Substitutions in a minibinder directed at a rubrerythrin diiron-binding domain

The target's only tryptophan lay at one end of the binding site, from which a largely helical surface of hydrophobic patches and acidic side chains extended. The target was a bacterial rubrerythrin diiron-binding domain-containing protein, and the binder had 89 residues. All structures, and every gain, loss or tie described here, were computed rather than measured.

Target sequence: MSHQRNEPLDWNTMSIEDVLLLAIEDEEQARDYYRHAAGLTGNAHTRATLLRLSEMEQGHADQLRAELQELQMQKELETGIAD

Starting binder: SSDRFIFLIALARLGDFPLFGFAPEDRLEELDRKKDELYELLEEEEEGDLDEEEEEEIQERIESAAFEVQELWYDITVEAIRRKLAASS

Structure prediction before any mutation:
Amino acid sequence: MSHQRNEPLDWNTMSIEDVLLLAIEDEEQARDYYRHAAGLTGNAHTRATLLRLSEMEQGHADQLRAELQELQMQKELETGIAD
Amino acid sequence: SSDRFIFLIALARLGDFPLFGFAPEDRLEELDRKKDELYELLEEEEEGDLDEEEEEEIQERIESAAFEVQELWYDITVEAIRRKLAASS
Repeated sequence: MSHQRNEPLDWNTMSIEDVLLLAIEDEEQARDYYRHAAGLTGNAHTRATLLRLSEMEQGHADQLRAELQELQMQKELETGIAD
Repeated sequence: SSDRFIFLIALARLGDFPLFGFAPEDRLEELDRKKDELYELLEEEEEGDLDEEEEEEIQERIESAAFEVQELWYDITVEAIRRKLAASS
């Protein structure tokens, strides 16, 4: 039985990997919105600002993905799955 | 002039912050104040009868405010992640 997305997230049962994925998706969505808007504006100053905001969100997403990869690698080494 | 900018800033905030369950209330209130400051600047730019120098100045303030919102959002995200990681030690 599936529920609609109006249900709150279960913070106590979420894994650290789920939390990181949610944050990464949020940052990448923001990156994409800024990038898209930069392609639509005719104002050069506004476009430059939006591209800088997009680059900032990309940097945030990259940092979170590196953290996720490190956690996944540590988990695999501890369980032997990476072998 | 900045209507698409307002639209995309609002979307970048994503309405409900997905990690609000782990964020301190005072940090979320600080984020709301920063977002309000940005919206006030955007409204002033749109409704104001600004000359060229005034427009350039308010655009710099809008940029600074937008970066502050995004940096604070990210800082709060990292804080929530660290709390979750510490709880799962």

In the starting model, binder loop residues L19 and F22 rested against that tryptophan, W11. The binder's third helix ran across the target from H45, past L53 and M56, to I16. Each variant was built on the current lead, initially this starting design, and compared with it.

1. G21P with I81V ranked about level with the current lead. Binder loop position 21 made no lasting contact as either residue, and in the third helix the smaller valine still reached target L20, apparently without needing the extra carbon.

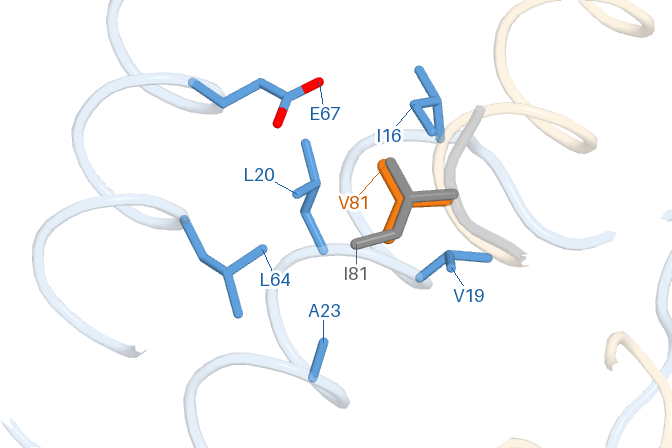
I81V among target I16, V19, L20 and L64, with the old side chain gray, the new one orange and target residues blue. In every panel, a dashed line is a polar contact in that particular model; the discussion ignores those that don't recur across predictions.

2. L19D with Y74R ranked far lower. Binder L19 had touched target W11 and V19, while Y74 had lain against target H60 and L64 and hydrogen-bonded to Q63. Neither replacement held a contact, and the binder moved. Charged groups probably suited these partly hydrophobic surfaces poorly, although the two effects could not be separated.

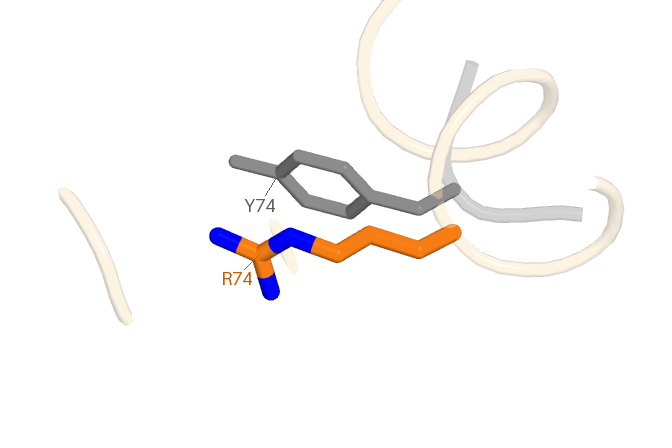
Y74R, with the old binder overlaid on the new pose and no target residue near enough to draw.

3. D16N was computed to be neutral. Neither side chain at this binder loop position engaged the target consistently, so the charge appeared dispensable.

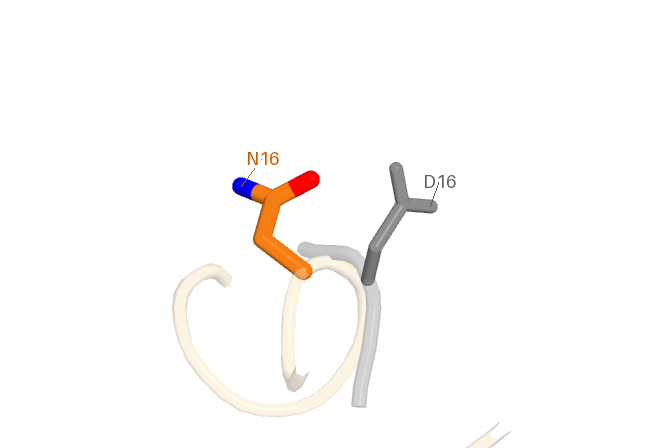
D16N, with no target residue close enough to show.

4. L14K with F22M made binding much less likely, by the model. Binder loop position 14 had no stable target contact before or after, but M22 lost the phenylalanine's contact with target W11. The binder settled differently, giving up contacts with target R52 and L53. Either the missing aromatic ring or a disturbed loop could have been responsible.

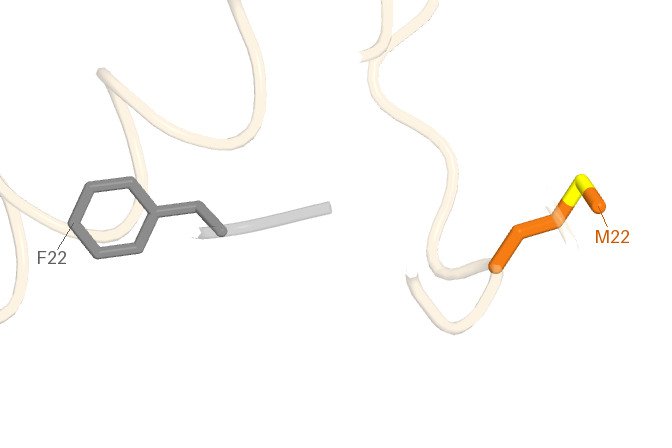
F22M, with the old binder superposed on the new pose and no target residue within drawing range.

5. L11V with A66P left the ranking essentially unchanged. In the binder's first helix, V11 lost the leucine's marginal contact with target Y33. Proline, although usually disruptive in helices, kept the alanine's contact with target L53. Binder E63 lost its salt bridge to target R52, while F67 gained a contact with target T49.

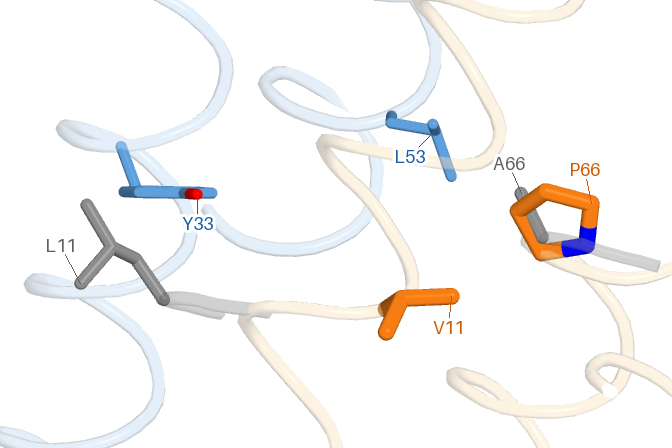
A66P and L11V beside target L53 and Y33.

6. F5I with Q70L was inferior by the score. Binder position 5 had no persistent contact in either form. In the third helix, Q70 had hydrogen-bonded to target Y34 and touched M56; leucine kept only M56, and the binder was displaced. Removing a polar group here may have been costly, but neither substitution was tested alone.

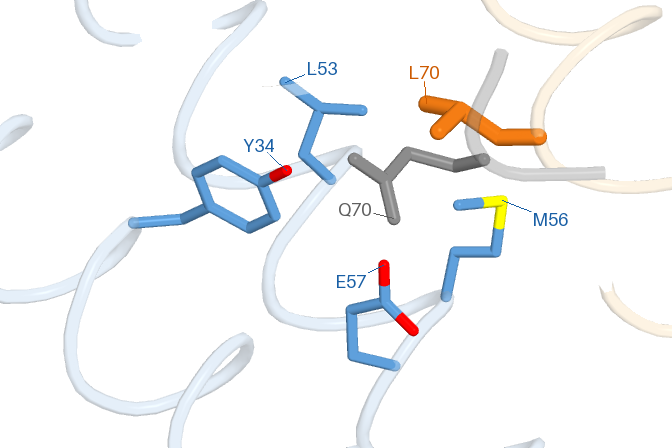
Q70L near target Y34, L53, M56 and E57.

7. L11I with Q70S ranked higher and became the current lead. Binder I11 rested against target Y33, which leucine had only grazed. S70 exchanged the glutamine's contacts with target Y34 and M56 for a hydrogen bond to E57. Binder I9 and A12 gained contacts with target L50 and Y33, respectively, and R13 formed a salt bridge with target E27. The smaller serine may have let the first helix and adjoining loop approach, though the credit belonged to the pair.

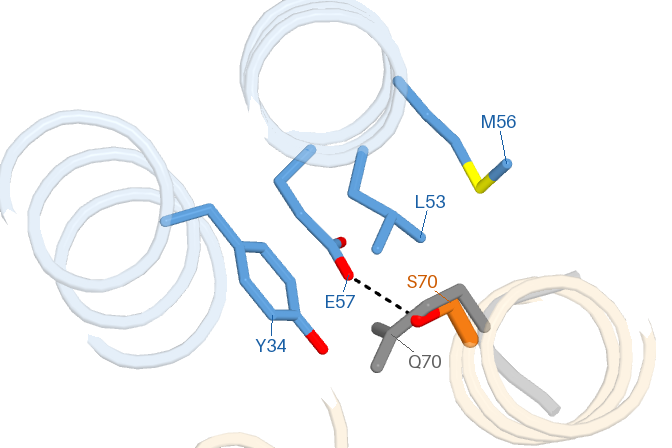
Q70S with target Y34, L53, M56 and E57.

8. L8M was neither superior nor inferior by the score. The leucine, in the binder's first helix, had touched target Y33 and A37, whereas methionine made no lasting contact. That packing seemed to contribute little by itself.

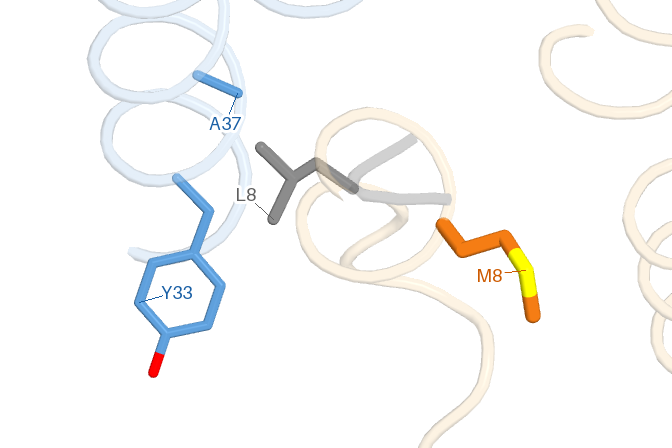
L8M next to target Y33 and A37.

9. F22Y with F67I produced no clear change in rank. Binder Y22 preserved the ring contact with target W11, added a hydrogen bond to its backbone and reached V19. In the third helix, I67 kept the phenylalanine's contacts with target R52 and M56 but lost L53. These gains and losses may have offset each other.

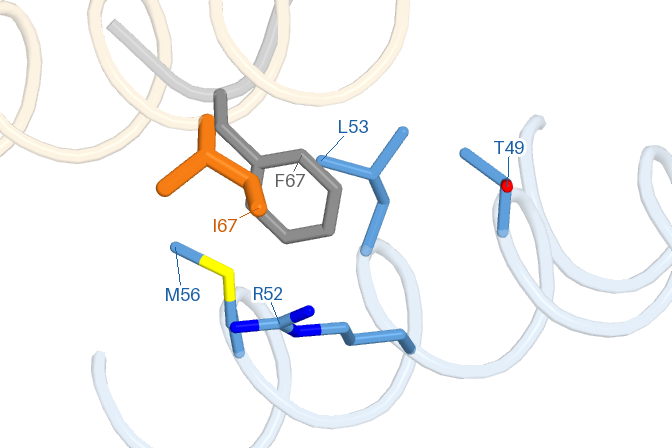
F67I facing target T49, R52, L53 and M56.

10. With I11Y and T77K, the model judged binding about as likely as before. Binder Y11 left target Y33 and only brushed Y34. In the third helix, K77 formed salt bridges with target D26 and E27, where threonine had made only glancing contacts. The binder repositioned and lost some first-helix packing, so the complementary charge came with no net benefit.

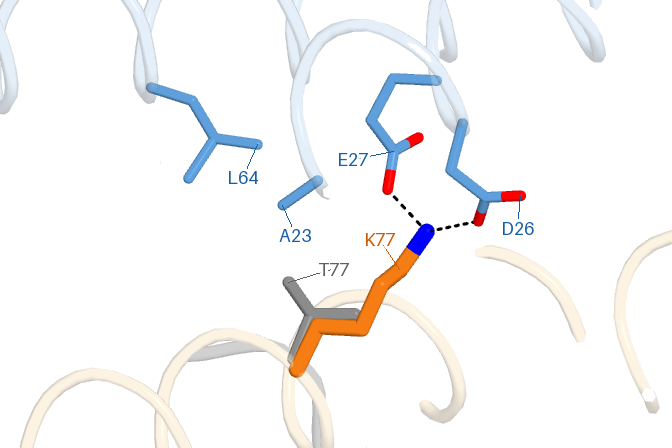
T77K near target A23, D26, E27 and L64.

11. A12I with E63Y tied with the current lead. Binder I12 added target A30 to the alanine's contacts with Y33 and Y34. Y63, like the glutamate, lay against target H45 and T49, but its hydrogen bond went to T46 instead of H45. Both positions accommodated more bulk without evident advantage.

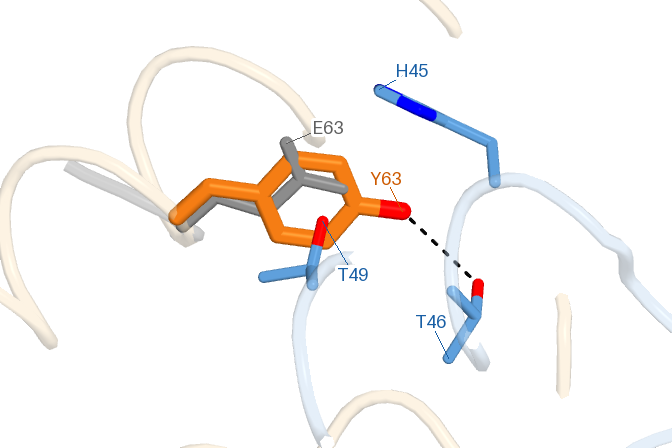
E63Y alongside target H45, T46 and T49.

12. The computed effect of I11F with F67M was negligible. Binder F11 met target Y34 and L53 in place of Y33, while M67 retained only M56. The new ring may have compensated by covering L53, which position 67 had vacated.

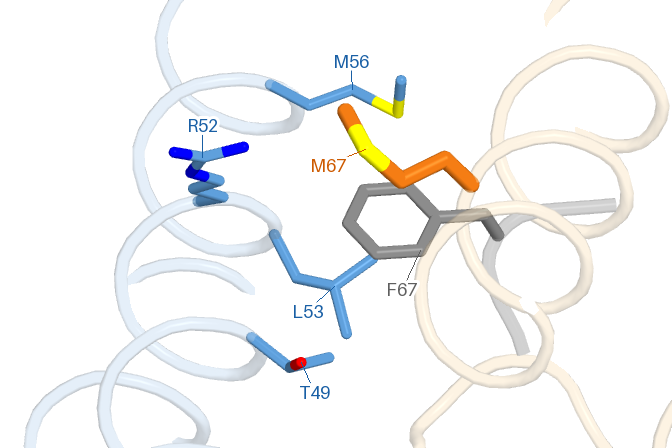
F67M opposite target T49, R52, L53 and M56.

13. Y74T was computed to be strongly unfavorable. Binder Y74 had spanned target H60, Q63 and L64. Threonine hydrogen-bonded to target E27 and H60 but no longer reached Q63 or L64, and the binder shifted, losing several first-helix contacts. Together with variant 2, this suggested that polar groups could not replace the tyrosine's broad ring.

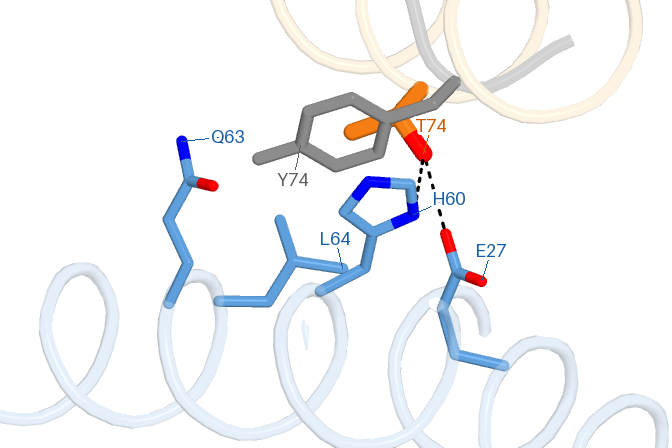
Y74T among target E27, H60, Q63 and L64.

14. F67L ranked lower. Leucine touched the same target residues as phenylalanine, R52, L53 and M56, so the local contacts did not explain the decline. Elsewhere, binder L8, I11 and L19 lost contacts with target A37, Y33 and L22, respectively.

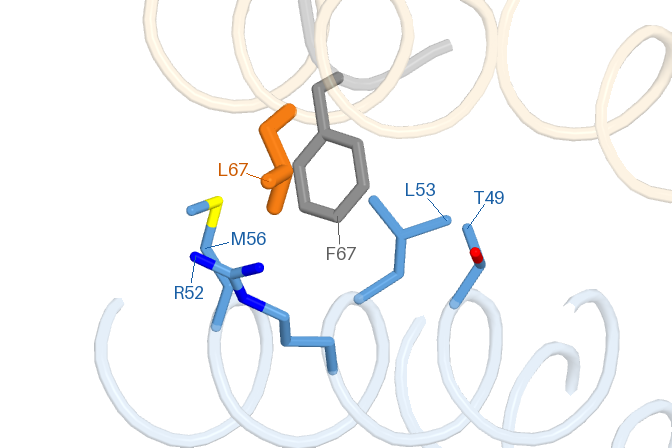
F67L against target T49, R52, L53 and M56.

15. F67W with E71L scored on a par with the current lead. Binder W67 still covered target R52, L53 and M56, and L71 touched M56 as the glutamate had. This patch appeared to have room for a larger ring and no particular need for the neighboring acid.

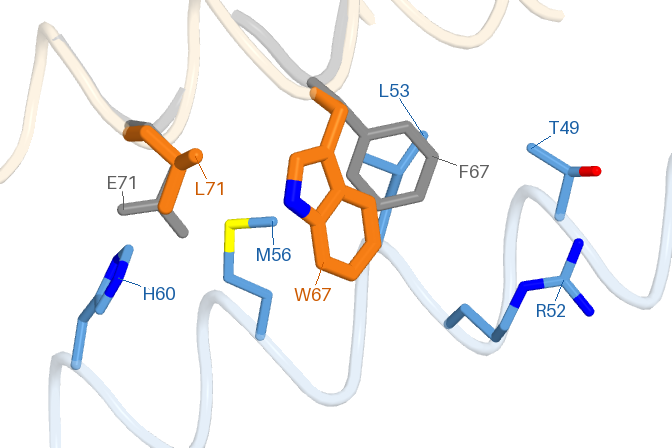
F67W and E71L near target R52, L53, M56 and H60.

16. S70Y with W73N was greatly inferior by the score. Binder Y70 spread over target Y34, L53, M56, E57 and H60 but lacked the serine's hydrogen bond. N73, also in the third helix, lost the tryptophan's packing and hydrogen bond with target D26. The binder moved and shed first-helix contacts, which could have reflected crowding at position 70, the missing tryptophan, or both.

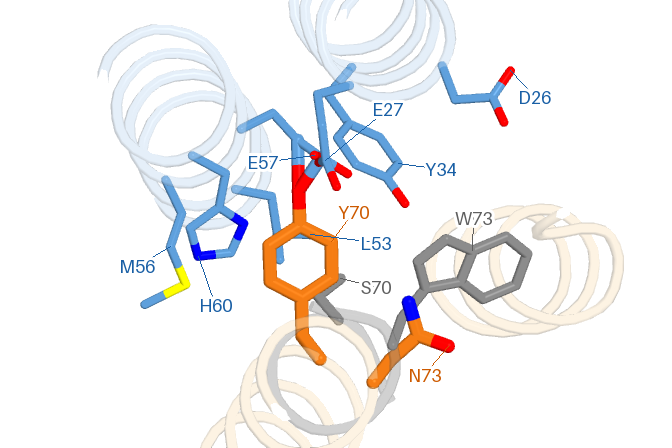
S70Y and W73N, with target D26, Y34, M56, E57 and H60.

17. I58V raised the modelled likelihood of binding and was carried into the current lead. Neither residue at this third-helix position held a target contact. Binder D3 gained a hydrogen bond to target T46, so the effect was presumably indirect, perhaps through the binder's internal packing.

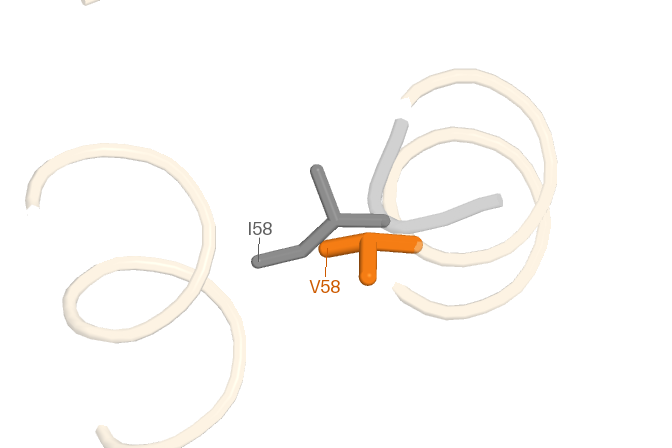
I58V, with no target residue near enough to appear.

18. V78I with K84W was computed to be unfavorable. In the binder's third helix, I78 grazed target L64, which valine had not reached. W84 kept the lysine's contacts with target I16 and V19 but lost its hydrogen bond to the M14 backbone. That loss was a plausible cause, although it was not isolated and binder I9 and P18 also lost contacts.

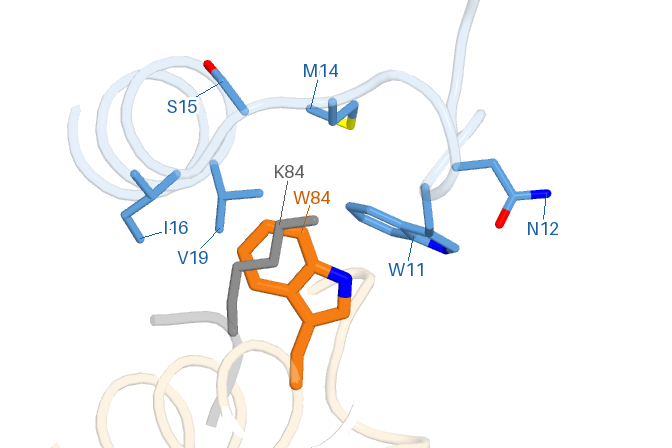
K84W beside target W11, M14, I16 and V19.

19. L14V ranked much lower. Neither side chain bound the target consistently in the model, but binder I9 lost its contacts with target T46 and T49. Since the variant containing L14K had also fared poorly, the leucine may have supported the shape of the binder's loop.

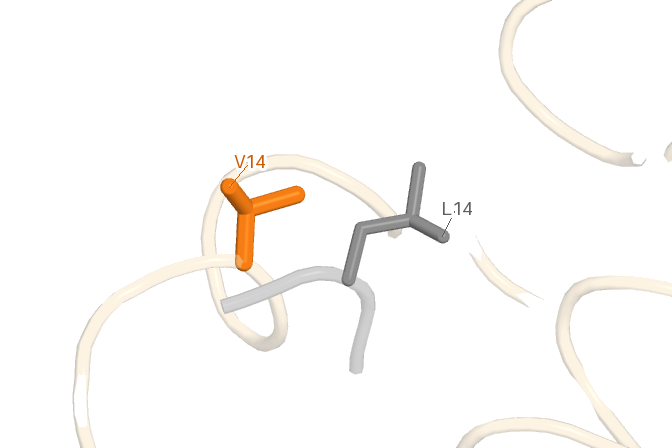
L14V, with no target residue in drawing range.

The best design overall was variant 17, which combined L11I, Q70S and I58V. It ranked above the starting design, and its interface was predicted with confidence.

Final binder: SSDRFIFLIAIARLGDFPLFGFAPEDRLEELDRKKDELYELLEEEEEGDLDEEEEEEVQERIESAAFEVSELWYDITVEAIRRKLAASS

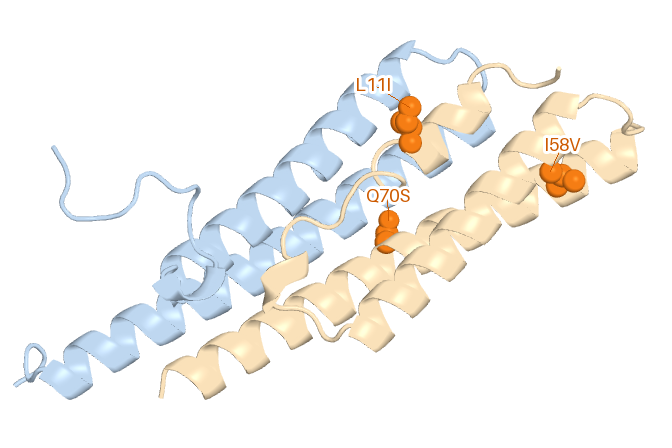
The final complex, with the target pale blue, the binder pale orange and side chains differing from the start as orange spheres.

The predictions favored a binder whose third helix carried the interface, supported by the first helix and the following loop. The clearest preference was for binder Y74, with its ring across target H60, Q63 and L64. Binder position 67 suited an aromatic residue over target R52, L53 and M56; leucine was unfavorable, while isoleucine and methionine were tolerated alongside other substitutions.

Evidence from paired substitutions favored a small polar residue at binder position 70, facing target E57, together with I11 against target Y33. It also supported keeping hydrophobic L19 and an aromatic residue at position 22 near target W11, W73 against target D26, and K84 bonded to the target M14 backbone. Away from direct contact, the model preferred binder L14 and V58.

The changes to avoid, by these predictions, were replacing binder L14 or Y74 and, less certainly, placing a charge at position 19 or a large hydrophobic group at position 70 or 84. Added salt bridges or broader packing did not by themselves predict a better binder.